Scientist: The target is a DUF3800 domain-containing protein from a Chloroflexota bacterium, and the binder is a 63-residue minibinder. Here are the two starting sequences.

Target: MTNKRYFYVDETGQDTQGELFIVAVVVTSDQIDEWRRTCEEIERVSRKGKVKWRLTPRDRQLAYMQLILQNPMFVGHLTFALYKSSQGYVDLTVEAIALAIRQTGNEGNNVVSVDGLPKQRWQDYARWIRQRGAKVEKVRGVRREENDSLIRLADALCGFVRAAHEGQPEMKMLFDVAVKRQTIKQLRV
Starting binder: DEREKRVKLLEFLISIYKKVKSNDSVSDELKKAVRRFVMRYLFYVAAFYLNSEEFIKYWSQLQ

What does the binding site look like?

Colleague: It is mostly helical. One stretch of the target runs from Asp59 to Gln70, with Leu62, Ala63 and Leu67 as its greasy part. A second offers Glu170, Met173, Val177 and Arg181, and Val45, Ser46 and Arg47 sit at the edge. The binder covers this with helix 2, helix 3 and the loop between them. All structures and outcomes here are computed from models and interface scores; nothing has been measured in an experiment.

Scientist: Round 1 is p.Arg40Tyr, in helix 2. Arg40 forms a salt bridge with the target's Glu170. Does the substitution cost us anything in binding to the target?

Colleague: Yes, a great deal: predicted binding drops sharply, and the starting design remains the incumbent. Tyr40 still rests against Glu170, but the salt bridge is gone, and the binder's Phe43 loses its contact with Asp59. The likely reason is charge, since a neutral tyrosine can't pair with an acid as arginine does.

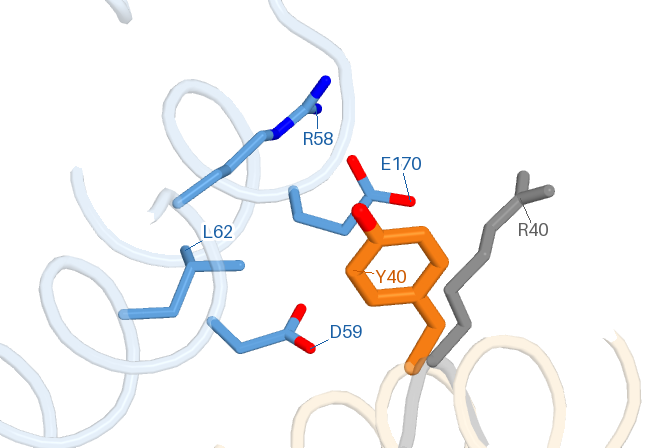
Close-up of p.Arg40Tyr, with the old side chain in gray, the new one in orange and target residues, including Asp59 and Glu170, in blue. In every panel, a dashed line is a polar contact in that particular model; some don't hold up in repeat predictions, and the text doesn't count them.

Scientist: Round 2 is p.Trp59Tyr, in helix 3. Trp59 hydrogen-bonds through its side chain to the backbone of Val45 and lies against Ser46, Asp59, Arg60 and Ala63 of the target. Better binder, worse binder, or equivalent?

Colleague: Equivalent, by prediction, so the incumbent stays. Tyr59 hydrogen-bonds to the backbone of Ser46 instead and keeps Ser46 and Ala63 as neighbours, but gives up Asp59 and Arg60. Perhaps tyrosine, also aromatic and able to hydrogen-bond, preserves enough of tryptophan's role.

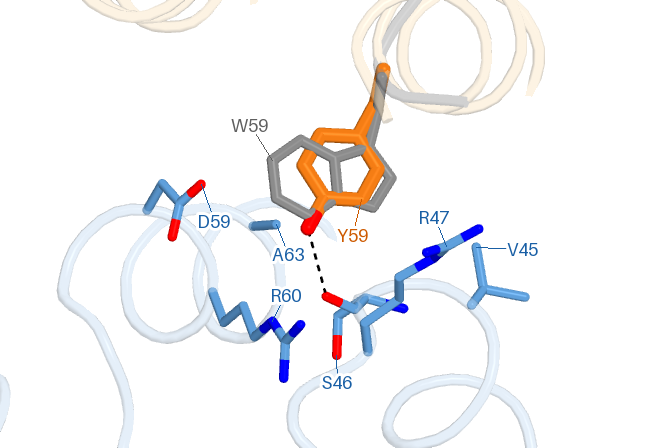
Close-up of p.Trp59Tyr with target residues Val45, Ser46, Asp59, Arg60 and Ala63.

Scientist: Round 3 is p.Ala46Gly, in helix 2. Ala46 makes a backbone hydrogen bond to the target's Gln66 and touches it with its small side chain. How does the substitution look for binding?

Colleague: Promising: binding is predicted to improve, and p.Ala46Gly is carried forward in the new incumbent. Gly46 keeps the backbone bond to Gln66 and adds one to Gln70. Losing the methyl group may let the backbone sit better against these two polar residues.

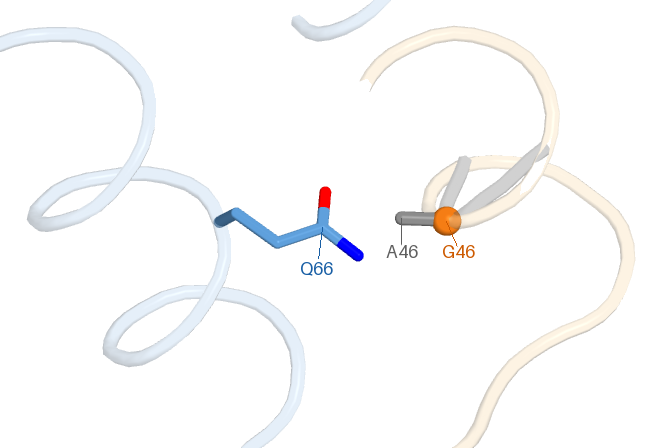
Close-up of p.Ala46Gly beside target residue Gln66.

Scientist: Round 4 adds p.Met39Leu, also in helix 2. In the incumbent, Met39 has only a marginal contact with the target's Asp59. Characterise the binding outcome.

Colleague: Improved binding, according to the model. The incumbent now carries both p.Ala46Gly and p.Met39Leu. Leu39 makes a fuller contact with Asp59. Leucine is less flexible than methionine, which may help it hold that place.

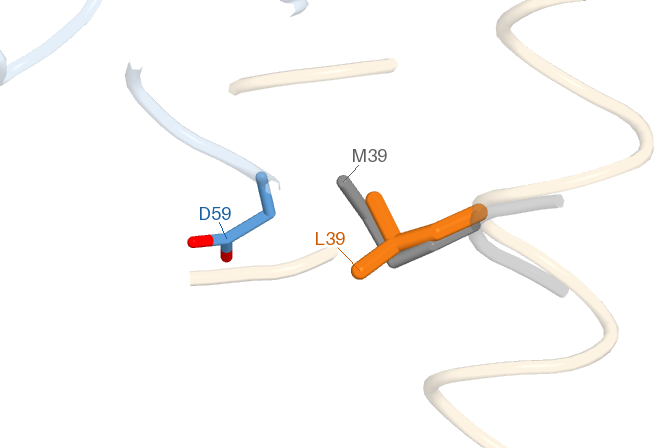
Close-up of p.Met39Leu beside target residue Asp59.

Scientist: Round 5 is p.Ser52Thr, at the start of helix 3. Ser52 grazes Leu67 and Gln70 of the target. Does the change cost us any binding?

Colleague: No cost; predicted binding holds, without a gain, so the incumbent stays. Thr52 grazes the same two residues, while Gly46 loses its backbone bond to Gln70. The extra methyl group finds no new partner, which may be why it brings no benefit.

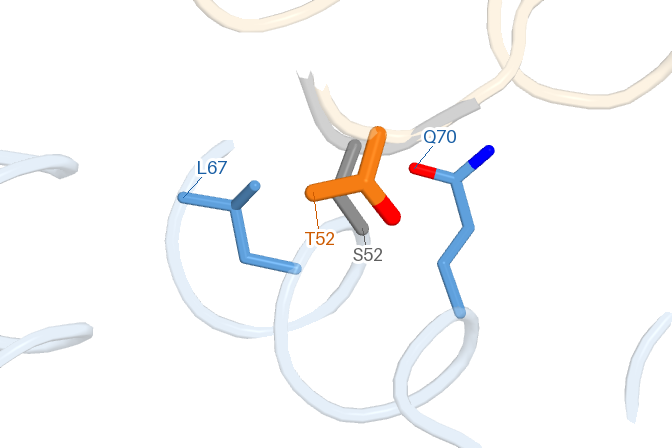
Close-up of p.Ser52Thr with target residues Leu67 and Gln70.

Scientist: Round 6 is p.Ser60Asn, further along helix 3. Ser60 has no lasting contact with the target. Better, worse, or equivalent?

Colleague: Equivalent in the predictions, and the incumbent is unchanged. Asn60 comes just within reach of Arg47, probably too lightly to matter.

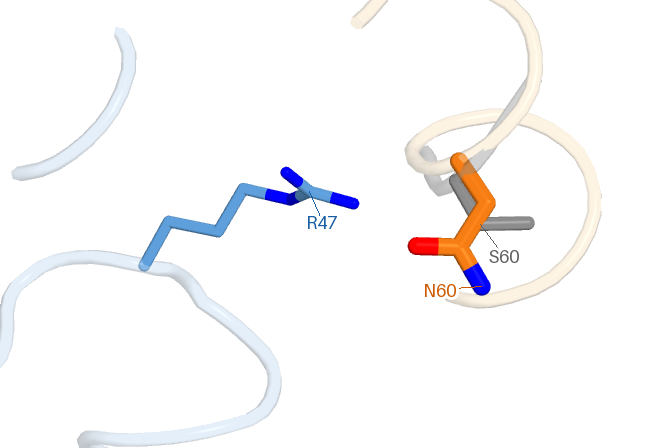
Close-up of p.Ser60Asn with target residue Arg47.

Scientist: Round 7 is p.Ala33Lys, in helix 2, where Ala33 touches nothing on the target. How does it look for binding?

Colleague: Unremarkable, with predicted binding unchanged and the incumbent kept. Lys33 finds no partner on the target either, so its added charge probably has little to act on.

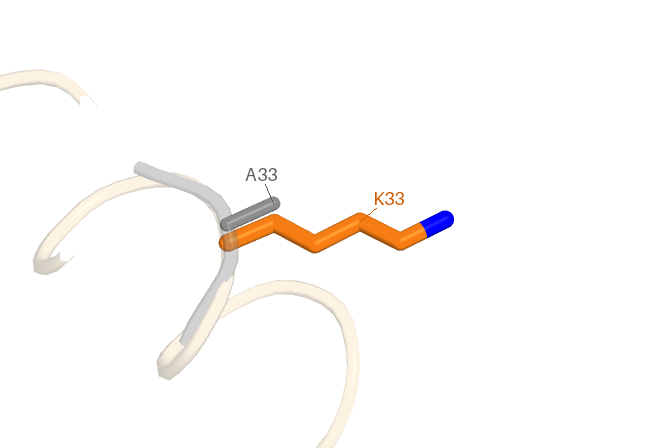
Close-up of p.Ala33Lys, with no target residue close enough to be drawn.

Scientist: Round 8 moves to helix 1 with p.Arg6Gln. Arg6 is also clear of the target. Characterise the binding outcome.

Colleague: Unchanged binding, as modelled, and the same incumbent. Gln6 makes no target contact, so removing a positive charge here likely goes unnoticed at the interface.

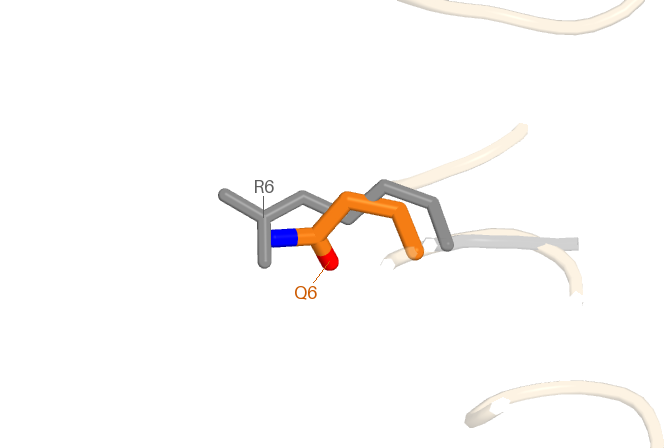
Close-up of p.Arg6Gln, with no target residue close enough to be drawn.

Scientist: Round 9 is p.Glu53Lys, which reverses a charge in helix 3. Glu53 has no steady target contact. Does that cost us anything?

Colleague: No cost; binding is expected to hold, and the incumbent stays. Lys53 doesn't engage the target either. Even a full charge reversal seems to matter little this far from a partner.

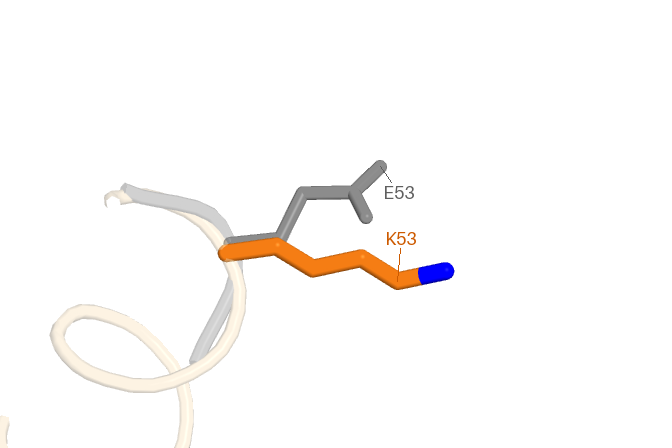
Close-up of p.Glu53Lys, with no target residue close enough to be drawn.

Scientist: Round 10 is p.Gln63Trp, at the binder's last residue, in a loop. Gln63 lies against the target's Arg47. Better binder, worse binder, or equivalent?

Colleague: Equivalent, on the computed ranking, so the substitution isn't carried forward. Trp63 keeps Arg47 and adds Arg60. Its large aromatic surface suits arginine side chains, yet the contacts don't show why the extra one earns nothing.

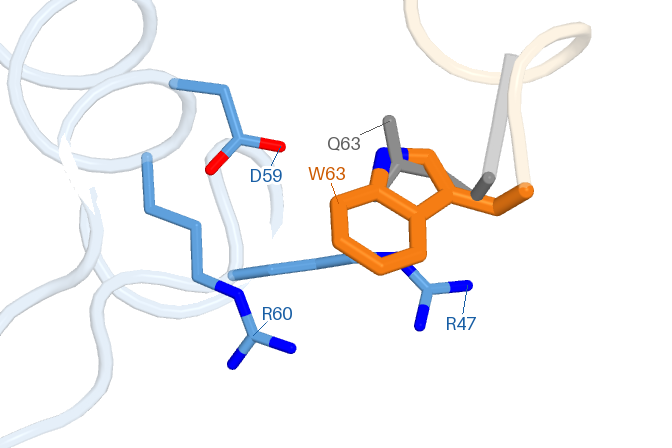
Close-up of p.Gln63Trp with target residues Arg47, Asp59 and Arg60.

Scientist: Round 11 returns to position 46 with p.Gly46Pro. Gly46 makes backbone hydrogen bonds to Gln66 and Gln70. How does proline look there?

Colleague: Poor; binding is predicted to deteriorate, and glycine stays in the incumbent. Pro46 has no steady target contact, and the neighbouring Ala47 loses its backbone bond to Arg181. Proline fits badly inside a helix, so it probably disturbs the backbone that makes these bonds.

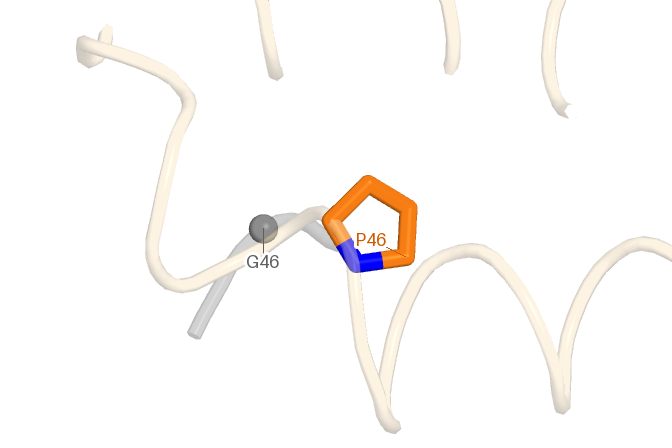
Close-up of p.Gly46Pro, with the old binder laid onto the new pose and no target residue close enough to be drawn.

Scientist: Round 12 is p.Phe43Glu, in the middle of helix 2. Phe43 rests against Asp59, Leu62 and Ala63 of the target. Characterise the binding outcome.

Colleague: Severely impaired binding, by prediction, so the incumbent keeps Phe43. The model can't place this variant reliably, so its new contacts can't be read. A plausible reason is that glutamate swaps a greasy ring for a negative charge, near Leu62 and Ala63 and close to the acidic Asp59.

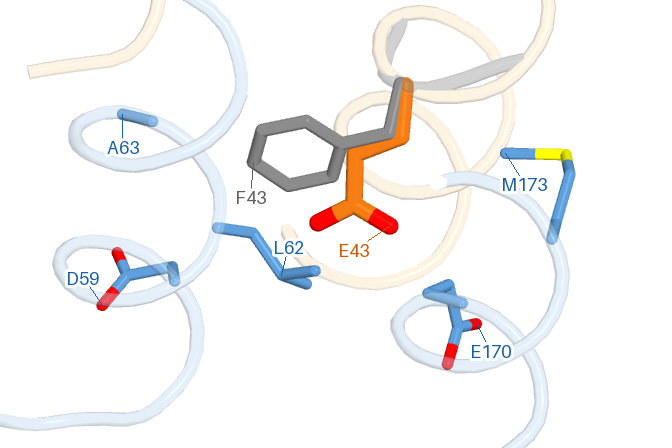
Close-up of p.Phe43Glu, with the variant laid onto the earlier design's pose and target residues Asp59, Leu62, Ala63, Glu170 and Met173.

Scientist: Round 13 is p.Ala47Val, in helix 2. Ala47 makes a backbone hydrogen bond to the target's Arg181. Does valine cost us any binding?

Colleague: No cost; predicted binding holds level, and the incumbent stays. Val47 keeps the backbone bond and adds a contact with Val177. Two greasy side chains should suit each other, but the gain is apparently too small to register.

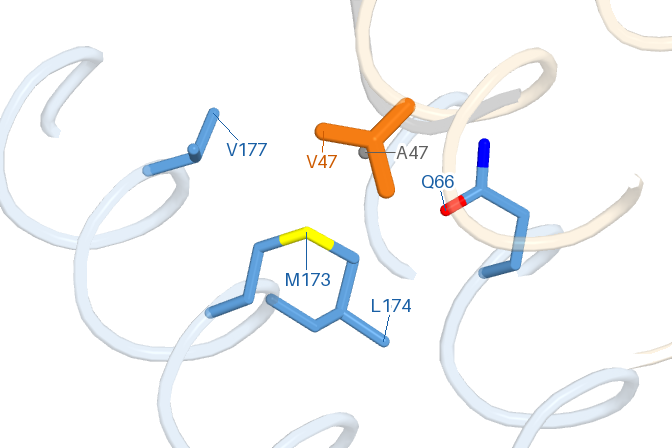
Close-up of p.Ala47Val with target residues Gln66, Met173, Leu174 and Val177.

Scientist: Round 14 is p.Leu39Val, at the position changed in round 4. Leu39 sits against Asp59. Better, worse, or equivalent?

Colleague: A much worse binder, as predicted, so Leu39 stays. Val39 only skims Asp59, and Tyr44 loses its contact with Met173, although Trp59 gains a side-chain hydrogen bond to the backbone of Ser46. Valine is shorter and probably reaches less well, but that hardly accounts for so large a drop.

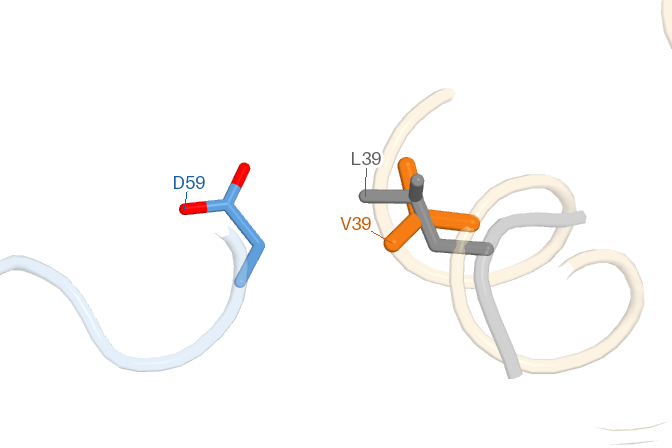
Close-up of p.Leu39Val beside target residue Asp59.

Scientist: Round 15 is p.Ala47Leu. Again, Ala47 offers the target just its backbone bond to Arg181. How does the larger leucine look for binding?

Colleague: Unremarkable, with modelled binding unchanged and the incumbent kept. Leu47 retains the bond and reaches Met173, Leu174 and Val177, but Tyr44 and Phe48 both lose Met173. The new greasy contacts may simply replace old ones.

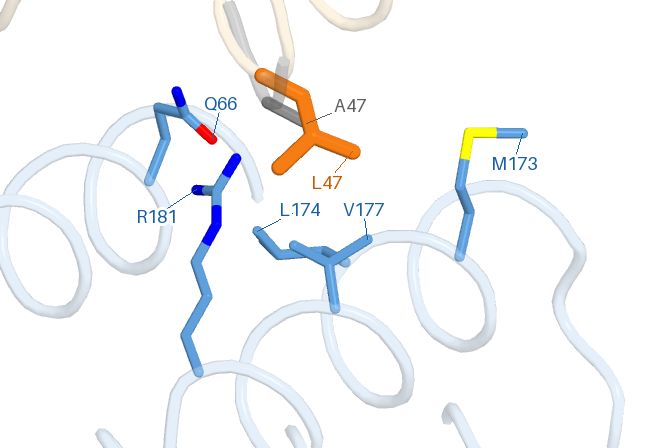
Close-up of p.Ala47Leu with target residues Gln66, Met173, Leu174, Val177 and Arg181.

Scientist: Round 16 is p.Leu39Phe, with Leu39 still resting against Asp59. Characterise the binding outcome.

Colleague: Impaired binding, in the predictions, and the incumbent stands. Phe39 touches both Asp59 and Leu62. Meanwhile Phe43 leaves Asp59 and Ala63 for Glu170, Met173 and Leu174, and Tyr44 loses Met173. The bulkier ring probably crowds its neighbours out of place.

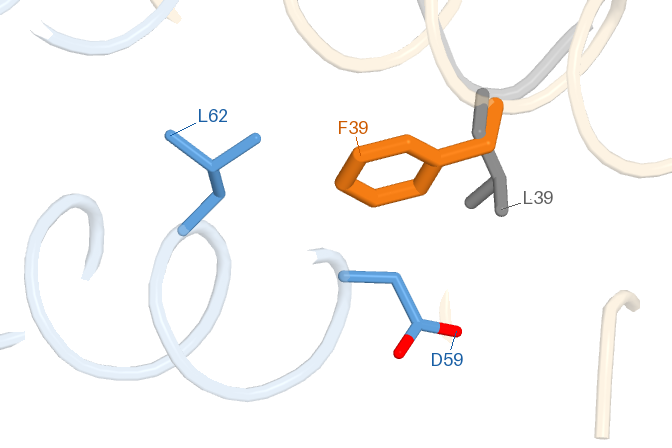
Close-up of p.Leu39Phe with target residues Asp59 and Leu62.

Scientist: Which design is best overall, then?

Colleague: The incumbent from round 4, the starting binder plus p.Ala46Gly and p.Met39Leu. It is predicted to bind better than the start.

Best binder: DEREKRVKLLEFLISIYKKVKSNDSVSDELKKAVRRFVLRYLFYVGAFYLNSEEFIKYWSQLQ

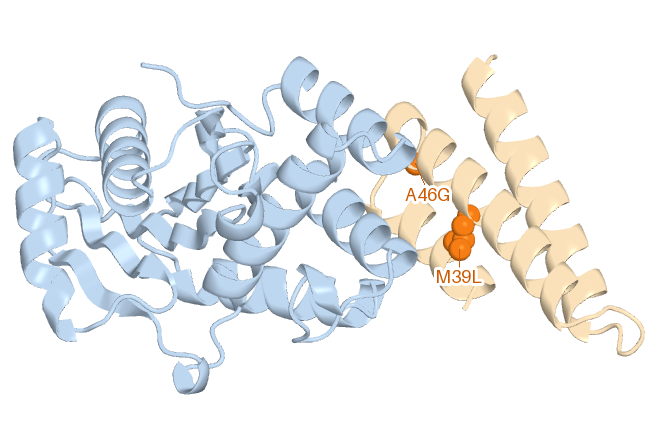
The whole final complex, with the target in pale blue, the binder in pale orange and the side chains that differ from the start as orange spheres.

Scientist: What does this target want from a binder?

Colleague: The predictions favor a helix 2 that combines charge, grease and a close backbone. Position 40 wants a positive charge for Glu170; tyrosine fails there. Position 43 wants a greasy aromatic against Leu62 and Ala63, not an acid, though glutamate is the only alternative tried. Position 39 is the fussiest: leucine beats methionine, valine and phenylalanine, so both length and bulk seem to matter beside Asp59. Position 46 favors glycine over alanine, and proline should be avoided, because the backbone there bonds to Gln66 and Gln70.

Scientist: And where is there freedom?

Colleague: Position 47 accepts alanine, valine or leucine, position 59 tryptophan or tyrosine, position 52 serine or threonine, and position 63 glutamine or tryptophan, all with similar predicted binding. The substitutions tried at 6, 33, 53 and 60, at most on the fringe of the interface, change little. Arg35, which pairs with Asp59, and Phe55 and Ile56, which cover Leu67, look important in the model but are never varied, so their worth remains an inference. The broader lesson is that extra contacts alone don't predict a better binder: several substitutions gain them without any predicted benefit, especially when neighbouring side chains lose theirs.